A tryptophan in a run of aromatic loop residues was the most distinctive feature of the site on the target, a flavodoxin-like domain-containing protein from Ligilactobacillus. Variants of a 65-residue minibinder were ranked against this site, each made from and compared with the best design so far, the incumbent. Nothing was measured: all structures were predicted, and every outcome was inferred from them.

Target sequence: MGKLVLYFSEFGNTESIAKRIAEKTGADICKIEPIEPYPENLQEVMEIGQNETDNETMRPIKQLEVDLSKYDKVILGMPTWWYHVPPCVESFLKNAALERITVFVTDSGIPINVDDEMKRISPNTYVESSEIIEFTPLVEPSRLVTPLEEIDVWIETL

Starting binder: MTLKEAIEIVLEVLEKEIPEERLRELYERIEGKDPEEIAKILRDEFYKADLKEDKMEVAALYFNF

The two are predicted to dock like this:
Amino acid sequence: MGKLVLYFSEFGNTESIAKRIAEKTGADICKIEPIEPYPENLQEVMEIGQNETDNETMRPIKQLEVDLSKYDKVILGMPTWWYHVPPCVESFLKNAALERITVFVTDSGIPINVDDEMKRISPNTYVESSEIIEFTPLVEPSRLVTPLEEIDVWIETL
Amino acid sequence: MTLKEAIEIVLEVLEKEIPEERLRELYERIEGKDPEEIAKILRDEFYKADLKEDKMEVAALYFNF
């Protein structure tokens, strides 16, 4: 009975939710990481991400430290990057050939349309459900807007 | 915040930063469209607007981590 939380996170919002899922459910947890790291400077990452999503760039990722075949529940977490799935997550989805996933997305006001993006990227993957978790925009201290109680109720369904 | 509220913030910044002719063309492009399509159009216009670094507030609406 294997659950896996798989996530991409550069600055911590998505990671904080992924870690909470793992703590509450006992799921294994694995980070998606680019082979070539993004810079540490936030503005540089935002500019690079804008260019990459504009061009639908697939950013190469490191080999995962887990065997996906061992899990019957995969929860995939990602931030919203420029109204798109981030390039690292796109690379994962196009290469993994998963039959089904559950998705959560962190956003700051303008979330992605998960169904549209998944149809573009991996049309044969069934999205069991998707959840959108809102944080404040970066210009203010980034903090959780979606009530933690609602997040915990959602986690209980996993 | 709601998607409509976020769109209004982006439009307010663009109104201050882009030439009037481009702003008029932008309003023609978004007229009658749903909020999700408007958000995509505004993202592309924001990219082209070459805004200064202190306009990070708008960028943050489109970008999370």
């Amino acid at each position: 009975m294997g659950k896996l939380v798989l996530y991409f996170s550069e600055f911590g919002n998505t990671e904080s939710i992924a870690k909470r899922i793992a703590e509450k459910t006992g799921a294994d947890i694995c980070k998606i990481e680019p082979i070539e790291p993004y810079p540490e400077n936030l503005q540089e990452v935002m500019e690079i991400g804008q260019n990459e999503t504009d061009n639908e760039t697939m950013r190469p990722i490191k080999q995962l430290e887990v065997d996906l075949s061992k899990y019957d529940k995969v929860i995939l977490g990602m931030p919203t990057w420029w109204y798109h799935v981030p390039p690292c997550v796109e690379s994962f989805l196009k290469n993994a050939a998963l039959e089904r996933i559950t998705v959560f997305v962190t956003d700051s006001g303008i979330p992605i349309n998960v169904d549209d993006e998944m149809k573009r990227i991996s049309p044969n993957t069934y999205v069991e459900s998707s959840e959108i978790i809102e944080f404040t925009p970066l210009v203010e201290p980034s903090r959780l807007v979606t009530p933690l109680e609602e997040i915990d109720v959602w986690i209980e369904t996993l | 915040m709601t998607l409509k509220e976020a769109i209004e913030i982006v439009l307010e910044v663009l109104e201050k930063e882009i030439p009037e002719e481009r702003l008029r063309e932008l309003y023609e492009r978004i007229e009658g469209k749903d909020p999700e399509e408007i958000a995509k159009i505004l993202r592309d216009e924001f990219y082209k607007a070459d805004l200064k670094e202190d306009k990070m507030e708008v960028a943050a609406l489109y970008f999370n981590f």

In the starting model, that tryptophan, target W82, met binder helices 3 and 4. Binder helix 1 rested on target I110, and the binder's tail, F63 to F65, reached in among the target's loops.

Trial 1 tested E53D/F65R. Binder loop residue E53 had no lasting target partner, while F65 lay against target F11, N13 and L138 and bonded to T14 through its backbone. Predicted binding was unchanged, and the starting design stayed. D53 also found no partner. R65 lost the T14 bonds but kept the other neighbours and hydrogen-bonded to the backbone of target P137 and E140, possibly an even trade.

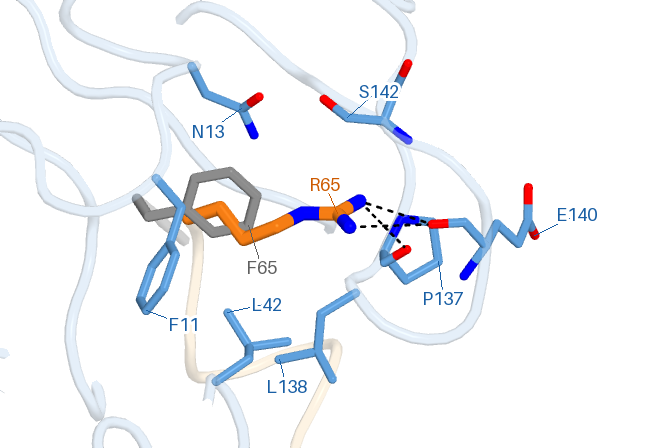
F65R near target F11, N13, P137 and E140, with the old side chain gray, the new one orange and target residues blue. Each close-up shows one of several predicted models, with close polar atoms joined by dashes; a bond that most other predictions lack is treated as absent in the text.

Trial 2 made the swap N64S in the tail. The asparagine hydrogen-bonded to target N13, T106, S108 and the D107 backbone, and its own backbone bonded to T80 and W81. The swap was predicted to be harmless but was not retained. Serine bonded to the backbone of target T80 and T106, suggesting that a smaller polar group could satisfy this pocket.

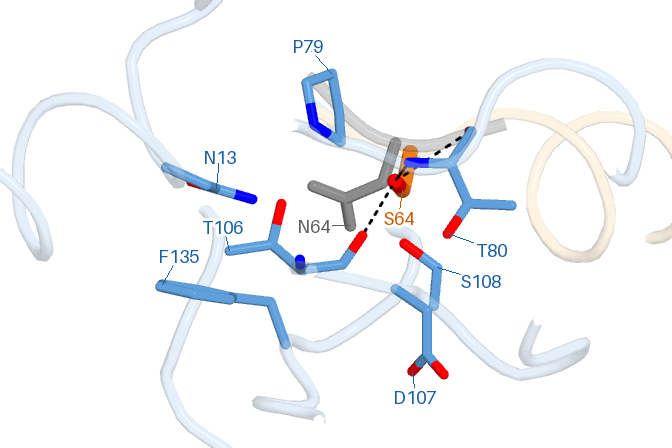
N64S among target N13, T80, T106, D107 and S108.

In trial 3, F46M/F65W replaced the helix 3 ring that touched target W82 and the terminal ring beside target F11, N13 and L138. The variant matched the incumbent in silico without displacing it. M46 still met target W82, and W65 spread over target F11, L42, M46, P137, L138 and S142. Both replacements probably supplied comparable hydrophobic surface.

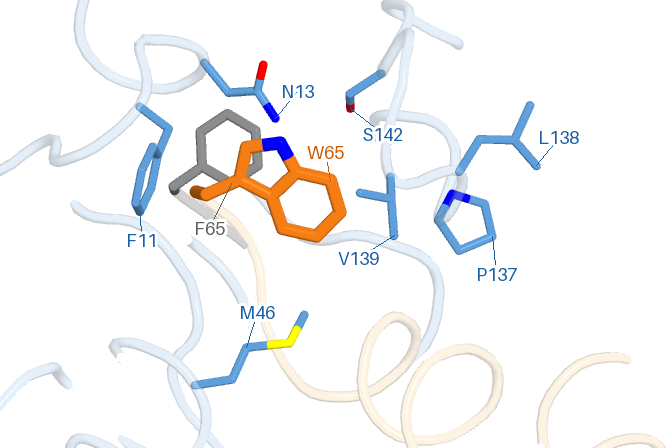
F65W beside target F11, M46, P137 and L138.

Trial 4 introduced E36N/A59Q. E36, in helix 3, only grazed target Y83 and N113, and A59, in helix 4, sat against target M46 and W82. The pair was predicted to stabilize the complex and was carried forward. The N36 backbone bonded to target Y83, while Q59 kept the M46 contact and hydrogen-bonded to target E47 and Q50. Glutamine's reach plausibly suited this polar helix face, although neither swap was tested alone.

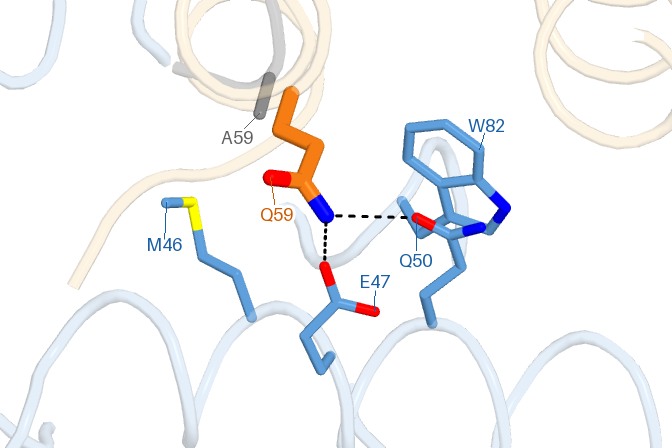
A59Q with target M46, E47, Q50 and W82.

Trial 5 applied N64V to the tail residue that bonded to target N13, T106 and S108. Predicted binding was sharply reduced, and the binder could not be placed reliably. Unlike serine, valine has a branched side chain that cannot form hydrogen bonds, so it probably left the pocket's polar groups unsatisfied.

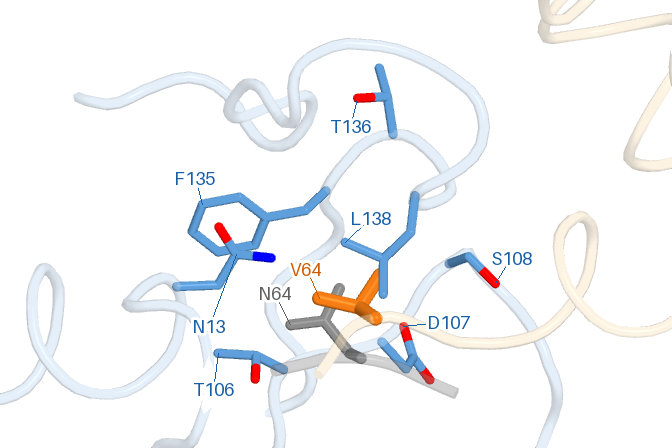
N64V with target N13, T106, D107 and S108.

Trial 6 combined M1W/A60V. Binder M1 touched target P137 and made a backbone hydrogen bond to E134, while A60, in helix 4, met target L138. This variant underperformed in silico. W1 lost the E134 bond, V60 shifted to target M46 and P137, and the backbone bond between binder L61 and target I110 disappeared. Added bulk at either position may have nudged the binder out of place.

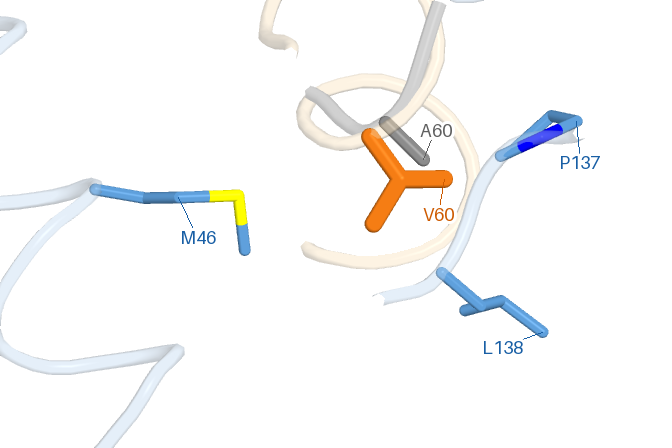
A60V near target M46, P137 and L138.

Trial 7 tested V10R, at a helix 1 position that only brushed target I110. The swap was predicted to be very harmful, and no dependable model of the complex emerged. So faint a contact hardly explained this; a long, charged side chain may instead have disrupted the binder's own packing.

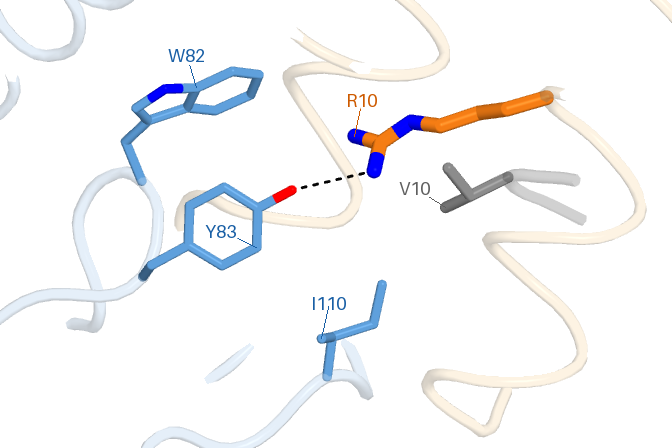
V10R with target W82, Y83 and I110.

In trial 8, Y62F removed a hydroxyl from helix 4. The tyrosine nestled against target W82, Y83 and I110 and paired its backbone with those of W82 and Y83. The swap was predicted to destabilize the complex severely, leaving the binder's placement uncertain. Phenylalanine could in principle make all those contacts, so they did not explain the apparent need for the hydroxyl.

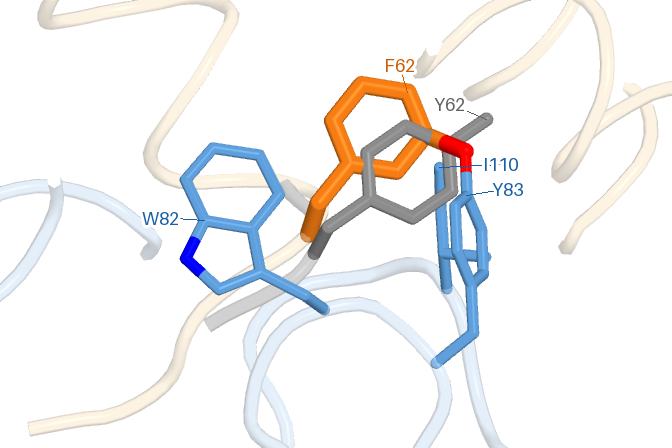
Y62F beside target W82, Y83 and I110.

Trial 9 made the swap L3M in helix 1, where leucine leaned on target I110. Predicted binding improved, and the variant became the incumbent. M3 touched target P111 instead, and binder N36 and A39 gained contacts with target Y83. The flexible, unbranched methionine may have let helices 1 and 3 settle better against these loops.

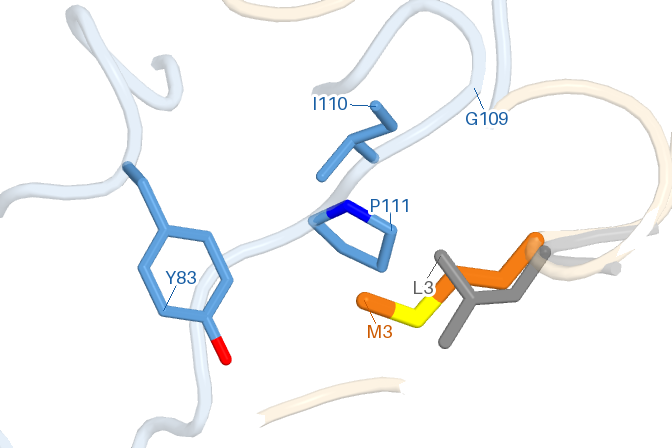
L3M near target Y83, G109, I110 and P111.

Trial 10 tested A6L/Y62F. A6, in helix 1, lay close against target G109 and I110, and Y62 still met target W82, Y83 and I110. The pair underperformed badly in silico and gave no trustworthy bound arrangement. Y62F had done as much alone, so the effect of A6L could not be judged.

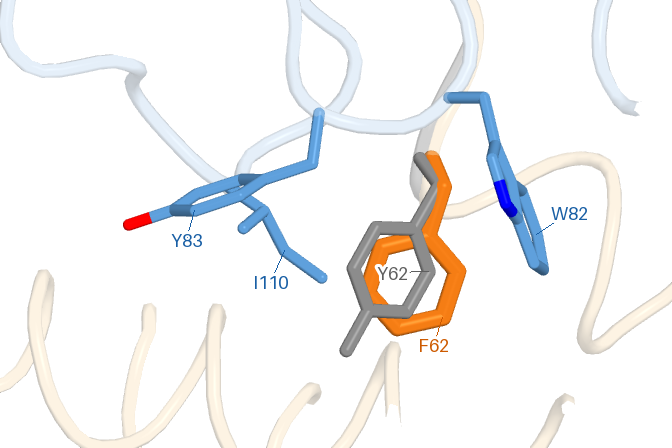
Y62F, from the A6L/Y62F variant, with target W82, Y83 and I110.

Trial 11 introduced R43Q in helix 3. The arginine lay along target W82 and hydrogen-bonded to its backbone and to target H84. Predicted binding was greatly reduced. Q43 still touched W82 and bonded to target D54, but both original hydrogen bonds were gone. Arginine's length, and its positive charge near the acidic D54, were the likely advantages.

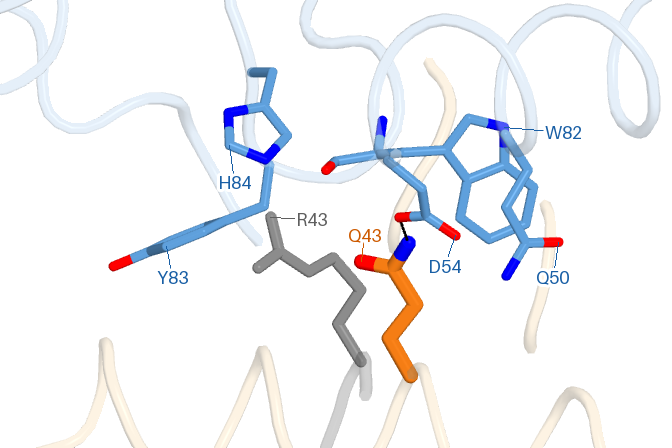
R43Q among target Q50, D54, W82, Y83 and H84.

In trial 12, F63L replaced a tail ring that contacted target M46, G49, Q50, W81 and W82. Predicted binding was essentially unchanged, and the incumbent stood. Leucine remained against target M46, W81 and W82, which suggested that a large aliphatic side chain could stand in for the ring.

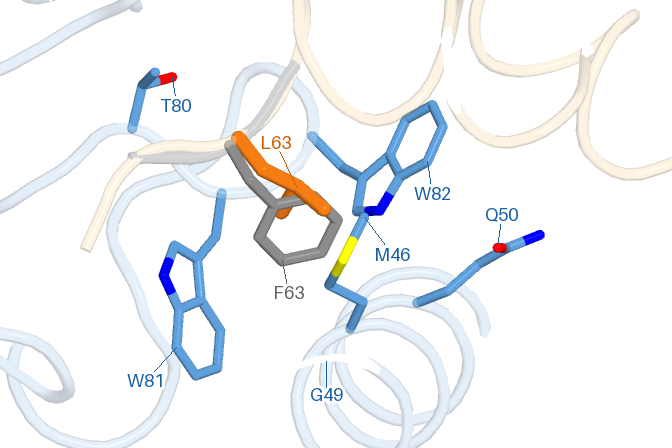
F63L with target M46, Q50, W81 and W82.

Trial 13 tested Y47D in helix 3, where the tyrosine rested against target D54. The variant outperformed the incumbent in silico and replaced it. D47 hydrogen-bonded to target Q50, which binder R43 now also touched, although binder N36 and A39 lost contacts with target Y83. A short hydrogen-bond acceptor probably fitted this polar patch better than a bulky ring.

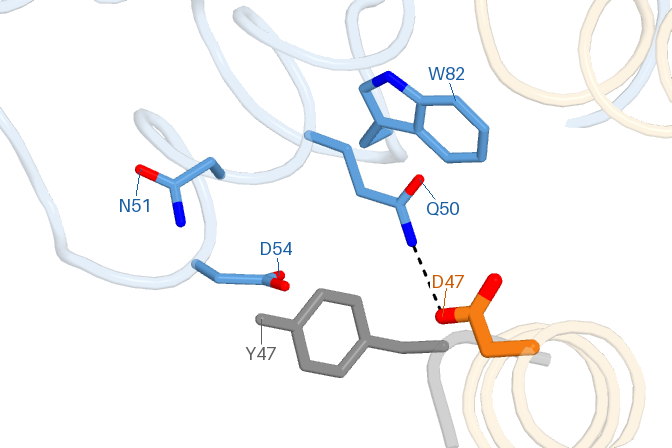
Y47D near target Q50, N51, D54 and W82.

Trial 14 combined K40I/F63Q. K40, in helix 3, lay on target Y83, and F63 was now surrounded by target F11, V45, M46, W81 and W82. Together the swaps were predicted to be highly harmful, and the binder found no well-defined position. Burying a polar amide in that hydrophobic pocket was a plausible cause, but K40I may have contributed.

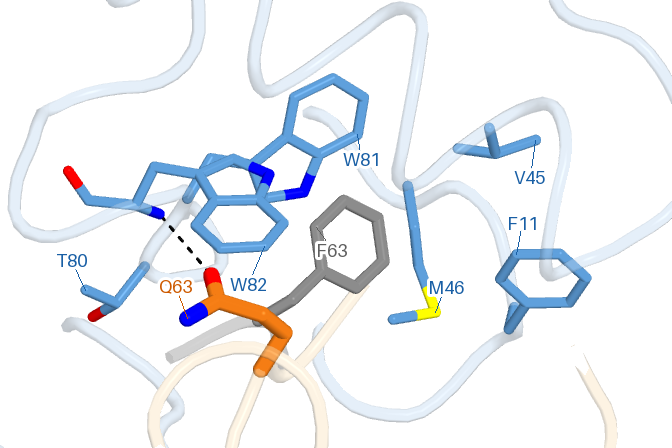
F63Q among target F11, V45, M46, W81 and W82.

Trial 15, M1T/F63V, altered the same pocket residue along with the methionine that met target E134 and P137. The pair was predicted to destabilize the complex strongly. T1 scarcely reached E134, and V63 touched target M46, W82 and L138 but no longer F11, V45 or W81. Valine may have been too short where leucine sufficed, though the two swaps were not separated.

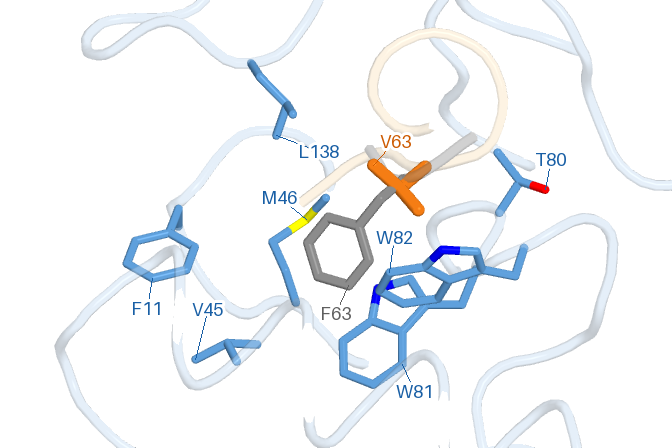
F63V with target F11, V45, M46, W81, W82 and L138.

Trial 16 made the swap F65R alone. In this incumbent, F65 touched target F11 and L42 and paired its backbone with F11 and G12. Predicted binding was reduced. R65 kept those contacts and added others, including a salt bridge to target E140, so the contacts did not account for the decline. The neutral result in trial 1 came with E53D and an earlier incumbent, suggesting that arginine's cost depended on context.

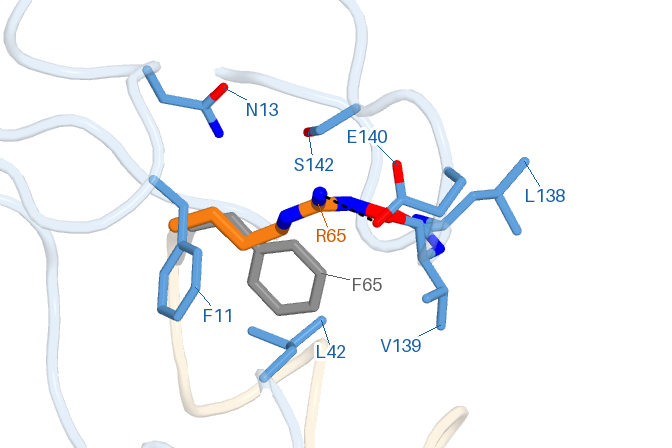
F65R beside target F11, L42, V139, E140 and S142.

Trial 17 tested N64E, where asparagine still bonded to target N13, T106 and S108. The swap was predicted to be harmful. Glutamate kept the bonds to N13 and T106 but lost the one to S108. Its polarity may explain why it cost less than valine, while its length and charge probably fitted less well than asparagine or serine.

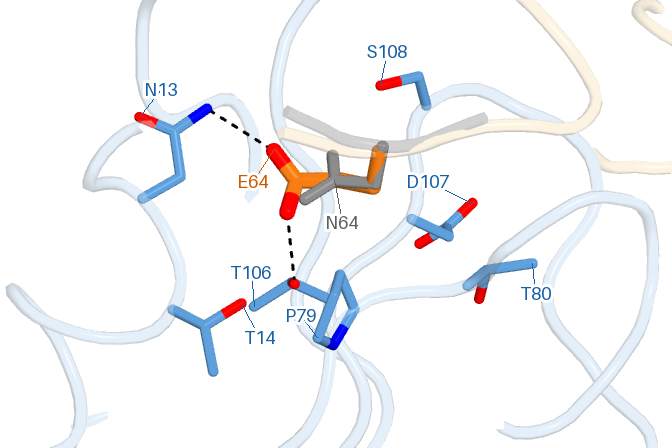
N64E among target N13, T80, T106, D107 and S108.

Trial 18 introduced A6V/E57L. A6 adjoined target G109 and I110, whereas E57, in helix 4, made no persistent contact. The variant underperformed by a wide margin in silico. V6 touched only I110, L57 skimmed target L138, and binder L61 lost its backbone bond to target I110. A larger residue at position 6 may have pushed that loop away, but an effect of E57L could not be excluded.

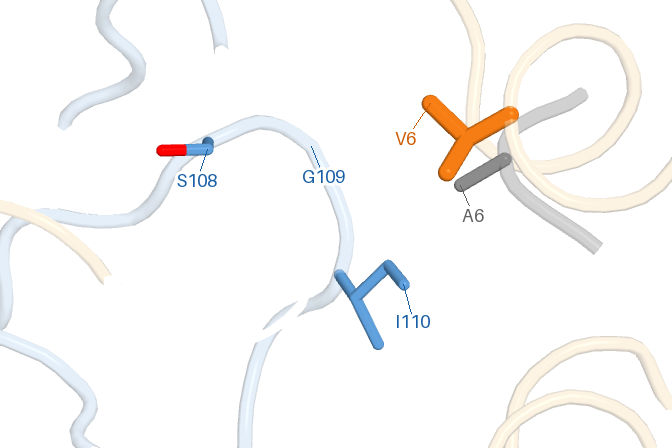
A6V near target S108, G109 and I110.

The best design overall was the incumbent from trial 13, which carried L3M/E36N/Y47D/A59Q. It far outperformed the starting binder in silico, and its interface was predicted with confidence.

Final binder: MTMKEAIEIVLEVLEKEIPEERLRELYERIEGKDPNEIAKILRDEFDKADLKEDKMEVQALYFNF

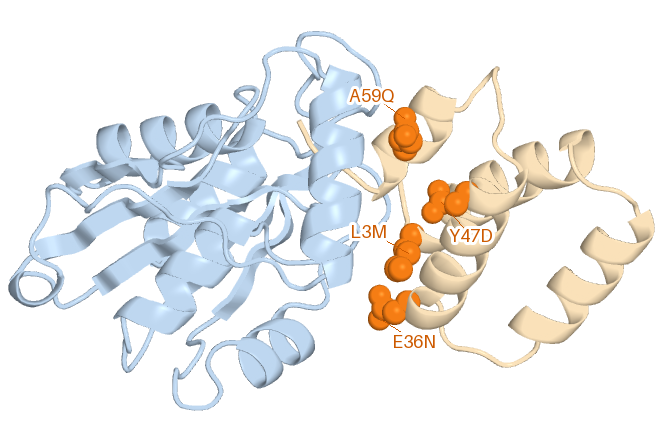
The final complex, with the target pale blue, the binder pale orange and the side chains that differ from the start as orange spheres.

Overall, the predictions favored a binder that gripped the target's W82 loop with R43 and Y62 and seated its tail in the neighbouring pockets. Binder position 63 suited a large hydrophobic residue, phenylalanine or leucine, and position 64 a small, neutral, polar one, asparagine or serine. An aromatic residue was the safer choice at 65. Around this core, the models preferred methionine at binder position 3, aspartate at 47 facing target Q50, and N36 together with Q59.

The predictions disfavored removing the hydroxyl of binder Y62, shortening R43 to glutamine, placing valine or glutamate at 64, and placing arginine at 10 or, in the final background, at 65. On the weaker evidence of paired swaps, they also argued against enlarging binder A6 or A60 and against a polar or undersized residue at 63.